# Nanobody mutations against an RlpA-like double-psi beta-barrel protein

The target was an RlpA-like protein double-psi beta-barrel domain-containing protein from Bdelloidea.

Target sequence, possibly a single domain: MLFSLIVAVGYTACGTLHSRFDMVAALNAPQFDPHTPNGNPNKNSLCNRRMRVQGPSGSVDVAIVDRCPVCKTGDVDLNEAAFAKIGSTSAGRIRIRWHWL

Starting nanobody, numbered sequentially along the chain: QVQLQESGGGLVQPGGSLRLSCIASGRTSSINIAGWFRQVPGKERTFVSGIELSDDDTYYVNSVKGRFTISRDRAKNTVYLQMNSLKPEDTAVYYCAARDKTIGKTYWGQGTQVTVSS

Here is the predicted structure of the unmutated complex.
């Protein structure tokens, strides 16, 4: 599994406000989109659902607040604050595992 | 536990200006970011602008950059959106939002209508 940094402020699919310091993530579009009713991602049932992400330097719990359109199935893009809990931010992309909570 | 009250909406011609205000009350000590969203009937609510309350860093959706300015008055617990060079596509209900970092919840105001038409 791969991930990248995201800016959680602004263009969030779930339509909620998040600071760059919040423990939040974007879920890959292939897993996110089947849960979007009637083309409105604000209503996606995965919005605010939490997952535990395990990386090289530990684990972090994040809420899904956004959609990653370029990500492949299994990928999660963490904001910088969450990424820093599980790996070096200079790495850019690291191998992860995650599960729903 | 946080209440948000918007004001300043109205009808304006293209090229005009409006200033929206949002006053927060209640338990605001854990609010870390405030901002504005907008919604056209039948469409998703979308981000317009945000301001980090720790350092006043600001964010804008591309379509409003250079035209809209977010600011805040710490003493009045108020966030503003100065909207200049308004266009018909800016027509929407504008919602103030504030996020409590402790609870992880976004609070919303009631909305204020902005209509840009000739």
């Amino acid at each position: 599994m791969l991930f990248s940094l995201i800016v959680a402020v602004g263009y969030t699919a779930c339509g909620t406000l998040h600071s760059r310091f919040d423990m939040v993530a974007a879920l890959n579009a292939p897993q996110f989109d089947p849960h979007t009713p009637n083309g409105n991602p604000n209503k996606n049932s995965l919005c605010n659902r939490r997952m535990r992400v395990q990386g090289p330097s530990g684990s972090v719990d994040v809420a899904i607040v956004d959609r990653c359109p370029v990500c492949k199935t299994g990928d999660v893009d963490l904001n910088e604050a969450a990424f820093a809990k599980i790996g070096s931010t200079s790495a850019g992309r690291i191998r992860i595992r995650w599960h729903w909570l | 536990q946080v209440q948000l009250q918007e004001s300043g909406g109205g009808l304006v011609q293209p090229g005009g200006s409006l200033r929206l205000s949002c006053i927060a009350s209640g338990r605001t000590s854990s609010i870390n970011i405030a901002g504005w969203f907008r919604q056209v009937p039948g469409k998703e609510r979308t981000f317009v602008s945000g301001i980090e309350l720790s350092d006043d860093d600001t964010y804008y959706v591309n379509s409003v950059k250079g035209r809209f300015t977010i600011s805040r008055d710490r003493a009045k617990n108020t966030v503003y959106l100065q909207m200049n060079s308004l266009k018909p596509e800016d027509t929407a209900v504008y919602y103030c939002a504030a996020r409590d970092k402790t609870i992880g919840k976004t609070y919303w105001g009631q909305g204020t209508q902005v209509t840009v038409s000739s």

Every structure and outcome below was predicted by computation, and none was measured in an assay.

Variant 1. Y59Q+R99K was made from the starting nanobody. In CDR2, Y59 had packed against target V9 and hydrogen-bonded to target R20. In CDR3, R99 had hydrogen-bonded to the target's L17 backbone and H18, rested against H18 and formed a salt bridge with D22. The variant was predicted to bind more tightly and became the reference. K99 kept the salt bridge and packed on target L17, while Q59 only grazed V9. The old hydrogen bonds at both positions disappeared, as did one from binder T106 to the L17 backbone, so the contacts do not readily explain the gain.

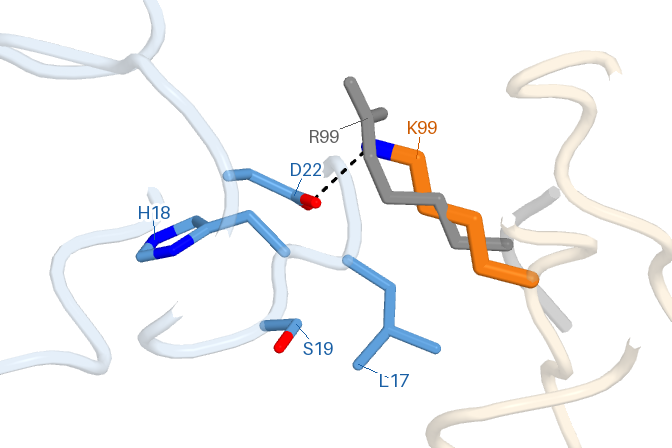
R99K beside target L17, H18, S19 and D22, with the old side chain in gray, the new one in orange and target residues in blue. Only one of the repeated predictions is pictured each time, with dashes for its possible hydrogen bonds; the text counts only contacts that most of the models share.

Variant 2. I33A+Q59Y+T106E changed all three CDRs. I33, in CDR1, had packed against target L17, H18 and S19, whereas Q59 and T106 had only brushed target V9 and L17, respectively. The modelled interface deteriorated sharply, leaving no reliable pose. Tyrosine at 59 had been compatible with the starting complex, which made the other mutations likelier causes. Alanine may have been too short to replace the nonpolar surface of I33, although its effect was not isolated.

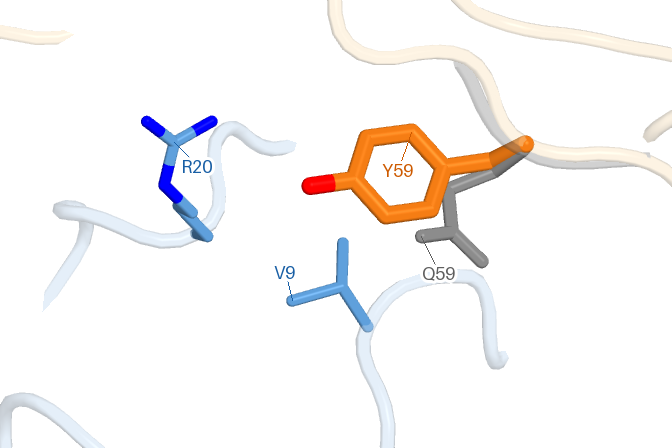
Q59Y with target V9 and R20, the variant overlaid on the earlier design's pose.

Variant 3. I33A+E52K shortened the side chain lying on target L17, H18 and S19 and reversed a charge in CDR2. E52 had packed on target S19 and R20, hydrogen-bonding to S19 and the R20 backbone. Much weaker binding was predicted, and the nanobody could not be placed with confidence. Lysine would bring a positive charge close to R20 and could not accept hydrogen bonds as glutamate did, while lost packing at 33 may have added to the cost.

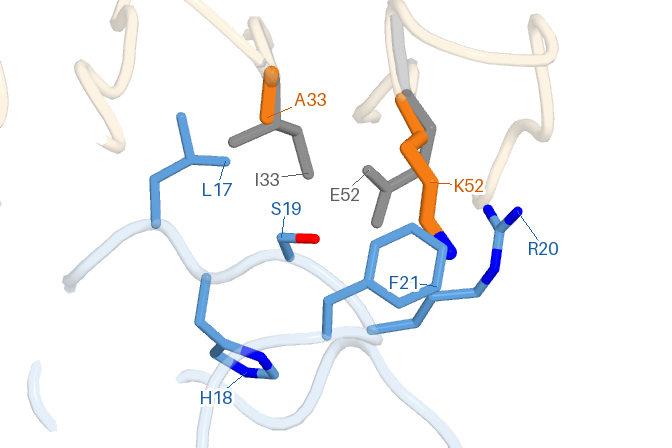
E52K and I33A with target L17 through F21, the variant overlaid on the earlier design's pose.

Variant 4. S54W+A98V enlarged two small residues. S54, in CDR2, had made marginal contact with target F21, and A98, in CDR3, with target L17. The pair was predicted to be strongly deleterious. W54 only skimmed target R20 and V98 remained at the fringe of L17, so the added bulk brought no real packing. These contacts did not account for so large a loss, though a disturbance of the binder's own loops was possible.

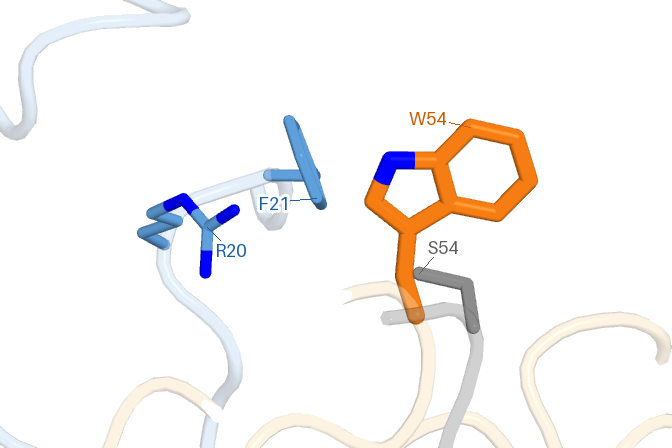
S54W near target R20 and F21.

Variant 5. I33P+E52Q+S54Y altered the I33 packing against target L17 to S19, the E52 contacts with target S19 and R20, and a serine at the edge of target F21. The variant was predicted to bind far more weakly and gave no dependable pose. Glutamine preserved the shape of glutamate but removed its charge near R20, and proline both shortened the side chain at 33 and constrained the backbone. Either could have contributed, as could the tyrosine.

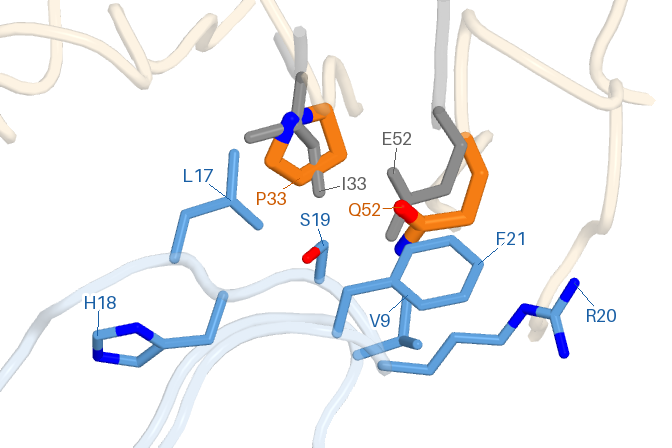
E52Q and I33P with target V9 and L17 through F21.

Variant 6. N32I+G35N+Q59D replaced residues with little direct contact. N32, in CDR1, had grazed target S19, while G35 had grazed target L17 and Q59 target V9. The modelled interface nevertheless deteriorated severely, and no trustworthy arrangement of the chains emerged. Lost contacts offered little explanation. One possibility was that the absence of a side chain at 35 left room for L17, and that asparagine crowded this space.

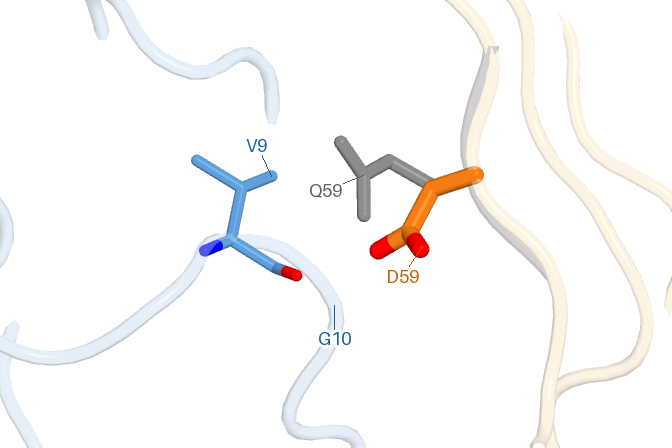
Q59D with target V9 and G10, the variant overlaid on the earlier design's pose.

Variant 7. A34I+D55W enlarged a CDR1 alanine that had lightly touched target L17 and replaced a CDR2 aspartate that had formed a salt bridge with target R20. The combination was predicted to be highly deleterious, with the binding position left uncertain. Tryptophan could not supply the negative charge that had complemented R20. A branched side chain at 34 may also have fitted poorly within the nanobody.

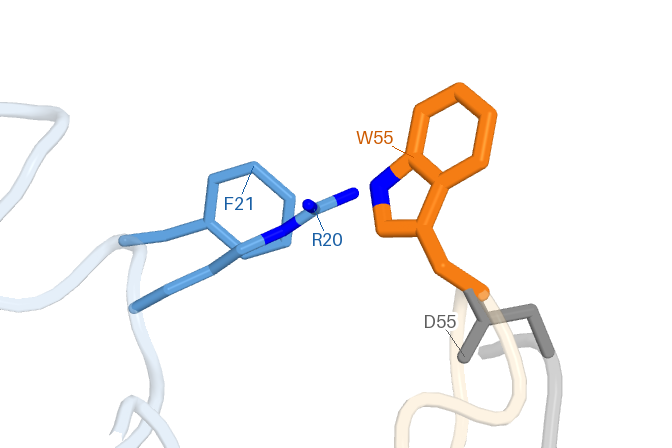
D55W near target R20 and F21.

Variant 8. N32H+D55L changed the asparagine at the margin of target S19 and the aspartate paired with target R20. Predicted binding fell steeply, and no convincing complex was obtained. Leucine is much closer to aspartate in size than tryptophan is, so the two results together pointed toward the missing charge at 55. That remained an inference, since each substitution had come with another mutation.

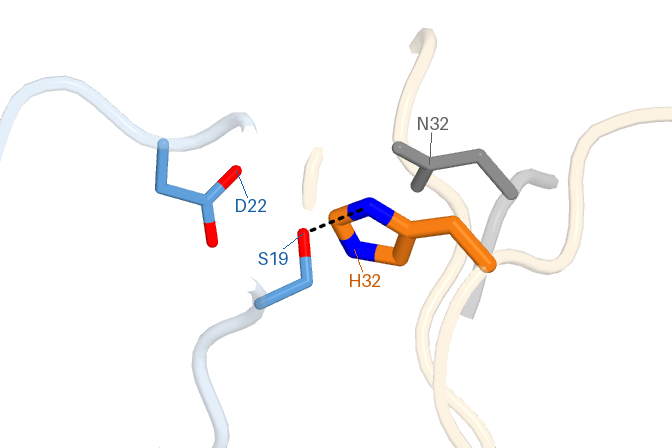
N32H near target S19 and D22.

Variant 9. A34Y+K99Y introduced two tyrosines. A34 had been in slight contact with target L17, and K99 had packed on that leucine while forming a salt bridge with target D22. The variant was predicted to bind much more weakly, with no well-defined pose. Tyrosine at 99 lacked the positive charge that both arginine and lysine had offered D22. Position 34 had also now appeared in two large losses with a bulky residue, suggesting limited room there.

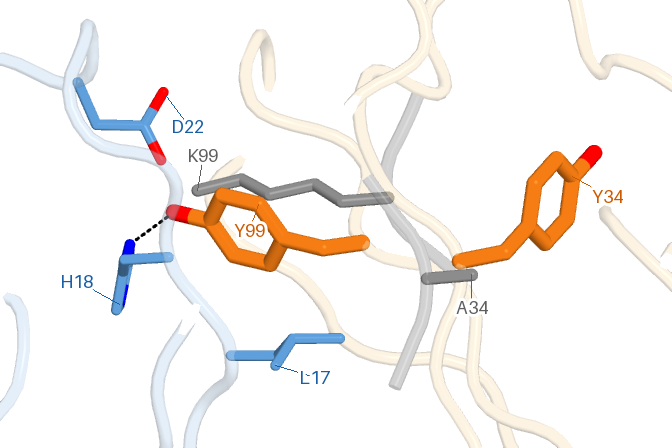
K99Y and A34Y with target L17, H18 and D22.

Variant 10. I33F+S54E put an aromatic ring in place of the isoleucine against target L17, H18 and S19, and an acid in place of the serine that had brushed target F21. The modelled interface deteriorated greatly and its geometry became unreliable. Phenylalanine retained the hydrophobic character at 33, so that site may have required the shape of isoleucine as well. Alternatively, another carboxylate among binder E52, D55 and D57 may have been unfavorable.

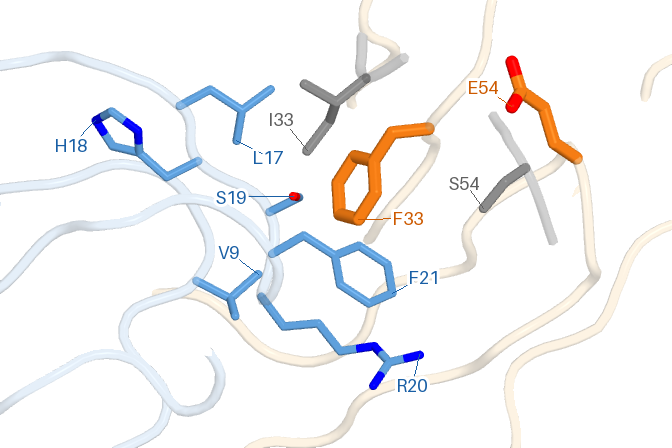
I33F and S54E with target V9 and L17 through F21.

Variant 11. E52P+S54A+A98D removed the glutamate that had packed and hydrogen-bonded at target S19 and R20, along with residues marginally touching target F21 and L17. These mutations were predicted to be strongly deleterious, and no credible pose resulted. Proline could not reproduce the polar contacts of E52 and may have distorted CDR2. Aspartate at 98 could also have been costly if its charge was buried.

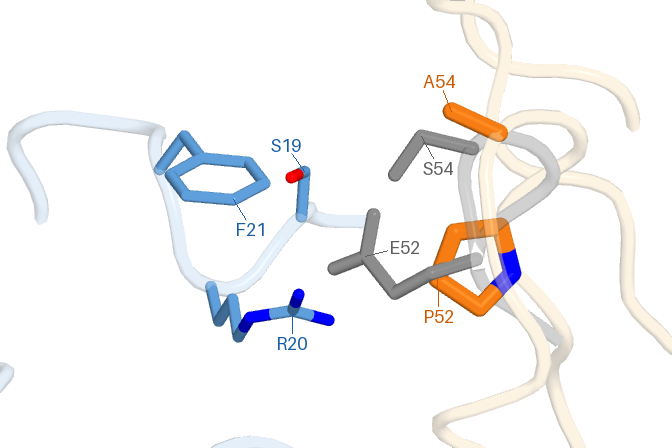
E52P and S54A with target S19, R20 and F21, the variant overlaid on the earlier design's pose.

Variant 12. S54H+D57V+A97P changed the serine near target F21, a CDR2 aspartate salt-bridged to target R20, and a CDR3 alanine packed on target L17. The set was predicted to be neutral, and the reference was retained. H54 made no consistent target contact, V57 packed against R20 and P97 still packed on L17, although binder K99 lost its packing there. The salt bridge from 57 thus appeared replaceable, perhaps because valine could lie against the arginine while binder D55 still supplied a negative charge. Tolerance of histidine also showed that bulk at 54 was not always harmful.

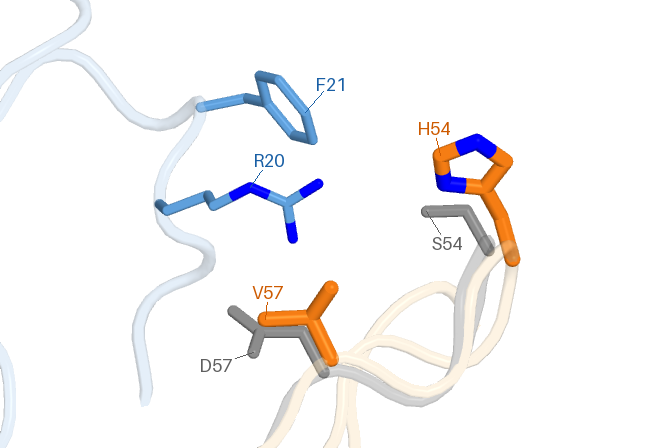
D57V and S54H with target R20 and F21.

Variant 13. G35S+S54R+T106R replaced G35 and T106, both at the periphery of target L17, and S54, at the periphery of target F21. A large drop in binding was predicted, with no secure placement of the nanobody. The arginines added positive charge to a binder facing target R20, which may have been unfavorable, particularly at 54. It was also possible that even serine was too large at 35.

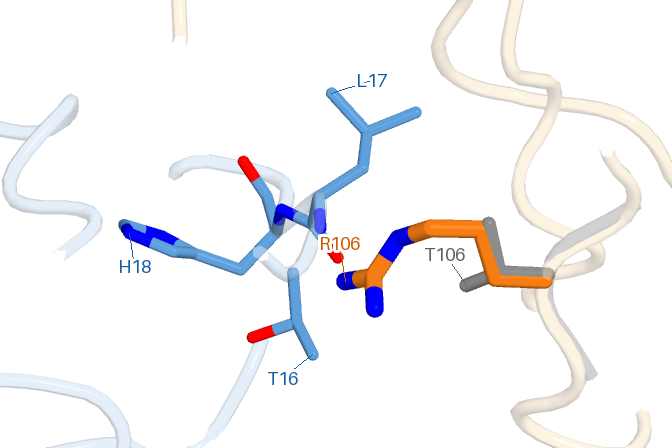
T106R with target T16, L17 and H18, the variant overlaid on the earlier design's pose.

Variant 14. N32Y+A98G enlarged the residue that had grazed target S19 and removed the side chain that had grazed target L17. Predicted binding was essentially unchanged, so neither mutation was carried forward. Y32 packed against target S19 and D22 and hydrogen-bonded to D22, and binder D57 gained packing on target R20. G98 still made only slight contact with L17. The new interactions may have been worth little, or greater backbone flexibility at 98 may have offset them.

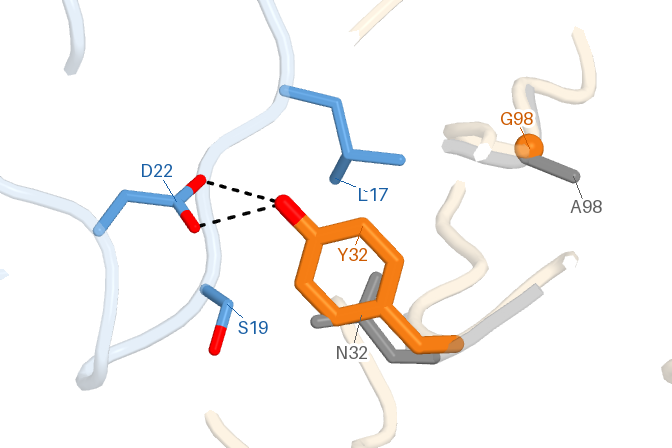
N32Y and A98G with target L17, S19 and D22.

Variant 15. G35W+E52W+Q59L made three positions more hydrophobic. G35 and Q59 had scarcely reached target L17 and V9, respectively, while E52 had packed and hydrogen-bonded at target S19 and R20. The modelled interface deteriorated drastically, and the pose could not be established. Tryptophan at 35 would have aggravated any crowding near L17, and at 52 it removed the carboxylate beside R20. Both readings agreed with earlier substitutions at these positions, without separating their effects.

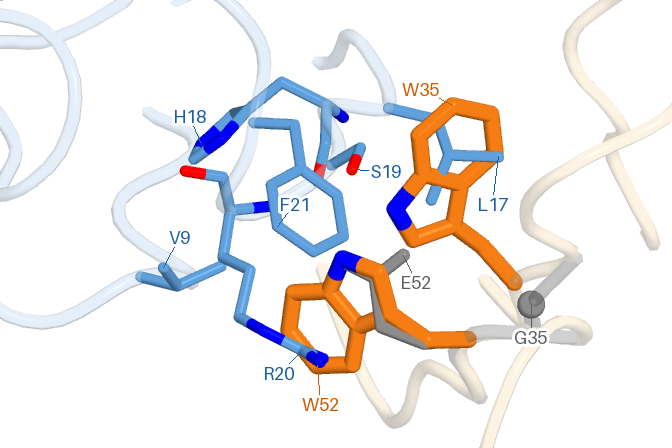
E52W and G35W with target V9 and L17 through F21, the variant overlaid on the earlier design's pose.

Variant 16. A34S+D57Y+T106E changed A34 and T106, each lightly touching target L17, and D57, which had formed a salt bridge with target R20. The combination was predicted to be beneficial and became the reference. Y57 packed on R20, plausibly because an aromatic ring suits the flat, charged end of arginine. E106 packed on target T16 and hydrogen-bonded to the L17 backbone, while S34 remained marginal. Binder Q59 and K99 also gained hydrogen bonds to the backbones of target V9 and L17, respectively. No single mutation could be credited, but the presence of T106E here strengthened the suspicion that I33A had caused the loss in variant 2.

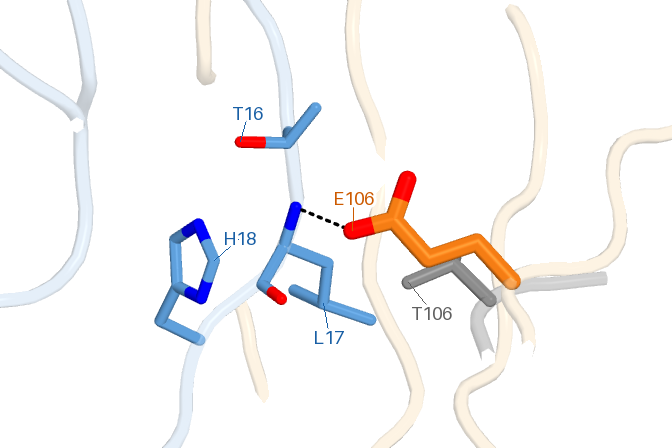
T106E with target T16, L17 and H18.

Variant 17. N32P+I33P+A98Y placed consecutive prolines in CDR1 and a tyrosine in CDR3. In the new reference, I33 had packed on target L17 and S19, while N32 had only brushed S19 and A98 had only brushed L17. The variant was predicted to bind far more weakly and lacked a reliable pose. The prolines may have reshaped CDR1 and disrupted the packing at 33. Tyrosine may also have been too large at 98, where only alanine and glycine had appeared without a loss.

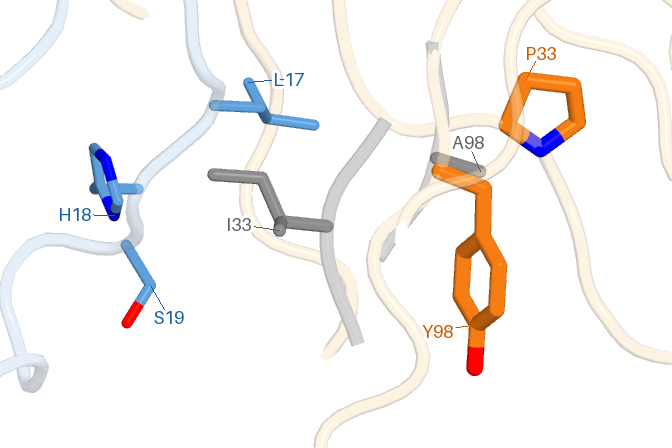
I33P and A98Y with target L17, H18 and S19, the variant overlaid on the earlier design's pose.

The best design overall was variant 16, carrying A34S+D57Y+Y59Q+R99K+T106E relative to the start. It was predicted to bind much more tightly than the starting nanobody, with moderate confidence in its modelled interface.

Final sequence: QVQLQESGGGLVQPGGSLRLSCIASGRTSSINISGWFRQVPGKERTFVSGIELSDDYTQYVNSVKGRFTISRDRAKNTVYLQMNSLKPEDTAVYYCAAKDKTIGKEYWGQGTQVTVSS

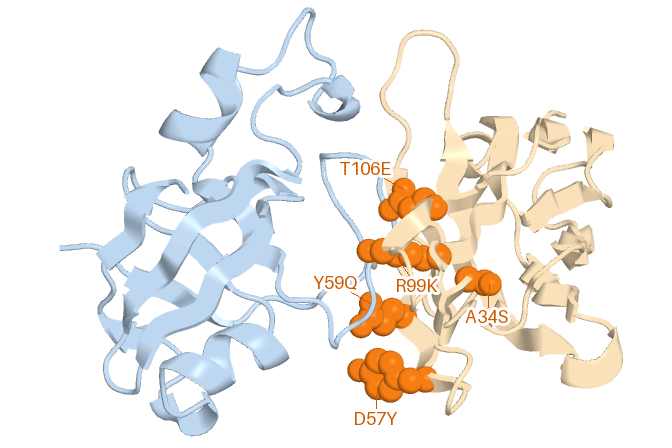
The whole final complex, with the target in pale blue, the binder in pale orange and side chains that differ from the start as orange spheres.

The predictions favored a binder that covered the target loop from G15 to D22, combining packing around L17 with complementary charges at R20 and D22. On the binder, that meant isoleucine at 33 against target L17 and S19, glutamate at 52 against S19 and R20, and aspartate at 55 paired with R20. Position 99 favored a basic side chain facing target D22, and the final lysine also hydrogen-bonded to target H18 and the L17 backbone. Position 57 did not need a charge, and both valine and tyrosine packed on target R20.

The favored design also reached the target backbone through polar side chains, with binder Q59 bonding to V9 and G10 and binder E106 to L17. Framework residues, which were never varied, completed the interface. Binder F37 packed on target G15 to L17, F47 on target G10 and Y11, and E44 on target P41, while binder R45 hydrogen-bonded to target G15 and N42.

The predictions argued against replacing binder I33, G35, E52 or D55, removing the positive charge at 99, or adding bulk at 34 or 98. Changes at 32 and 54 brought no net gain and usually accompanied large losses. Because every variant combined mutations, these preferences were inferred from recurring patterns, and none was established for a single residue alone.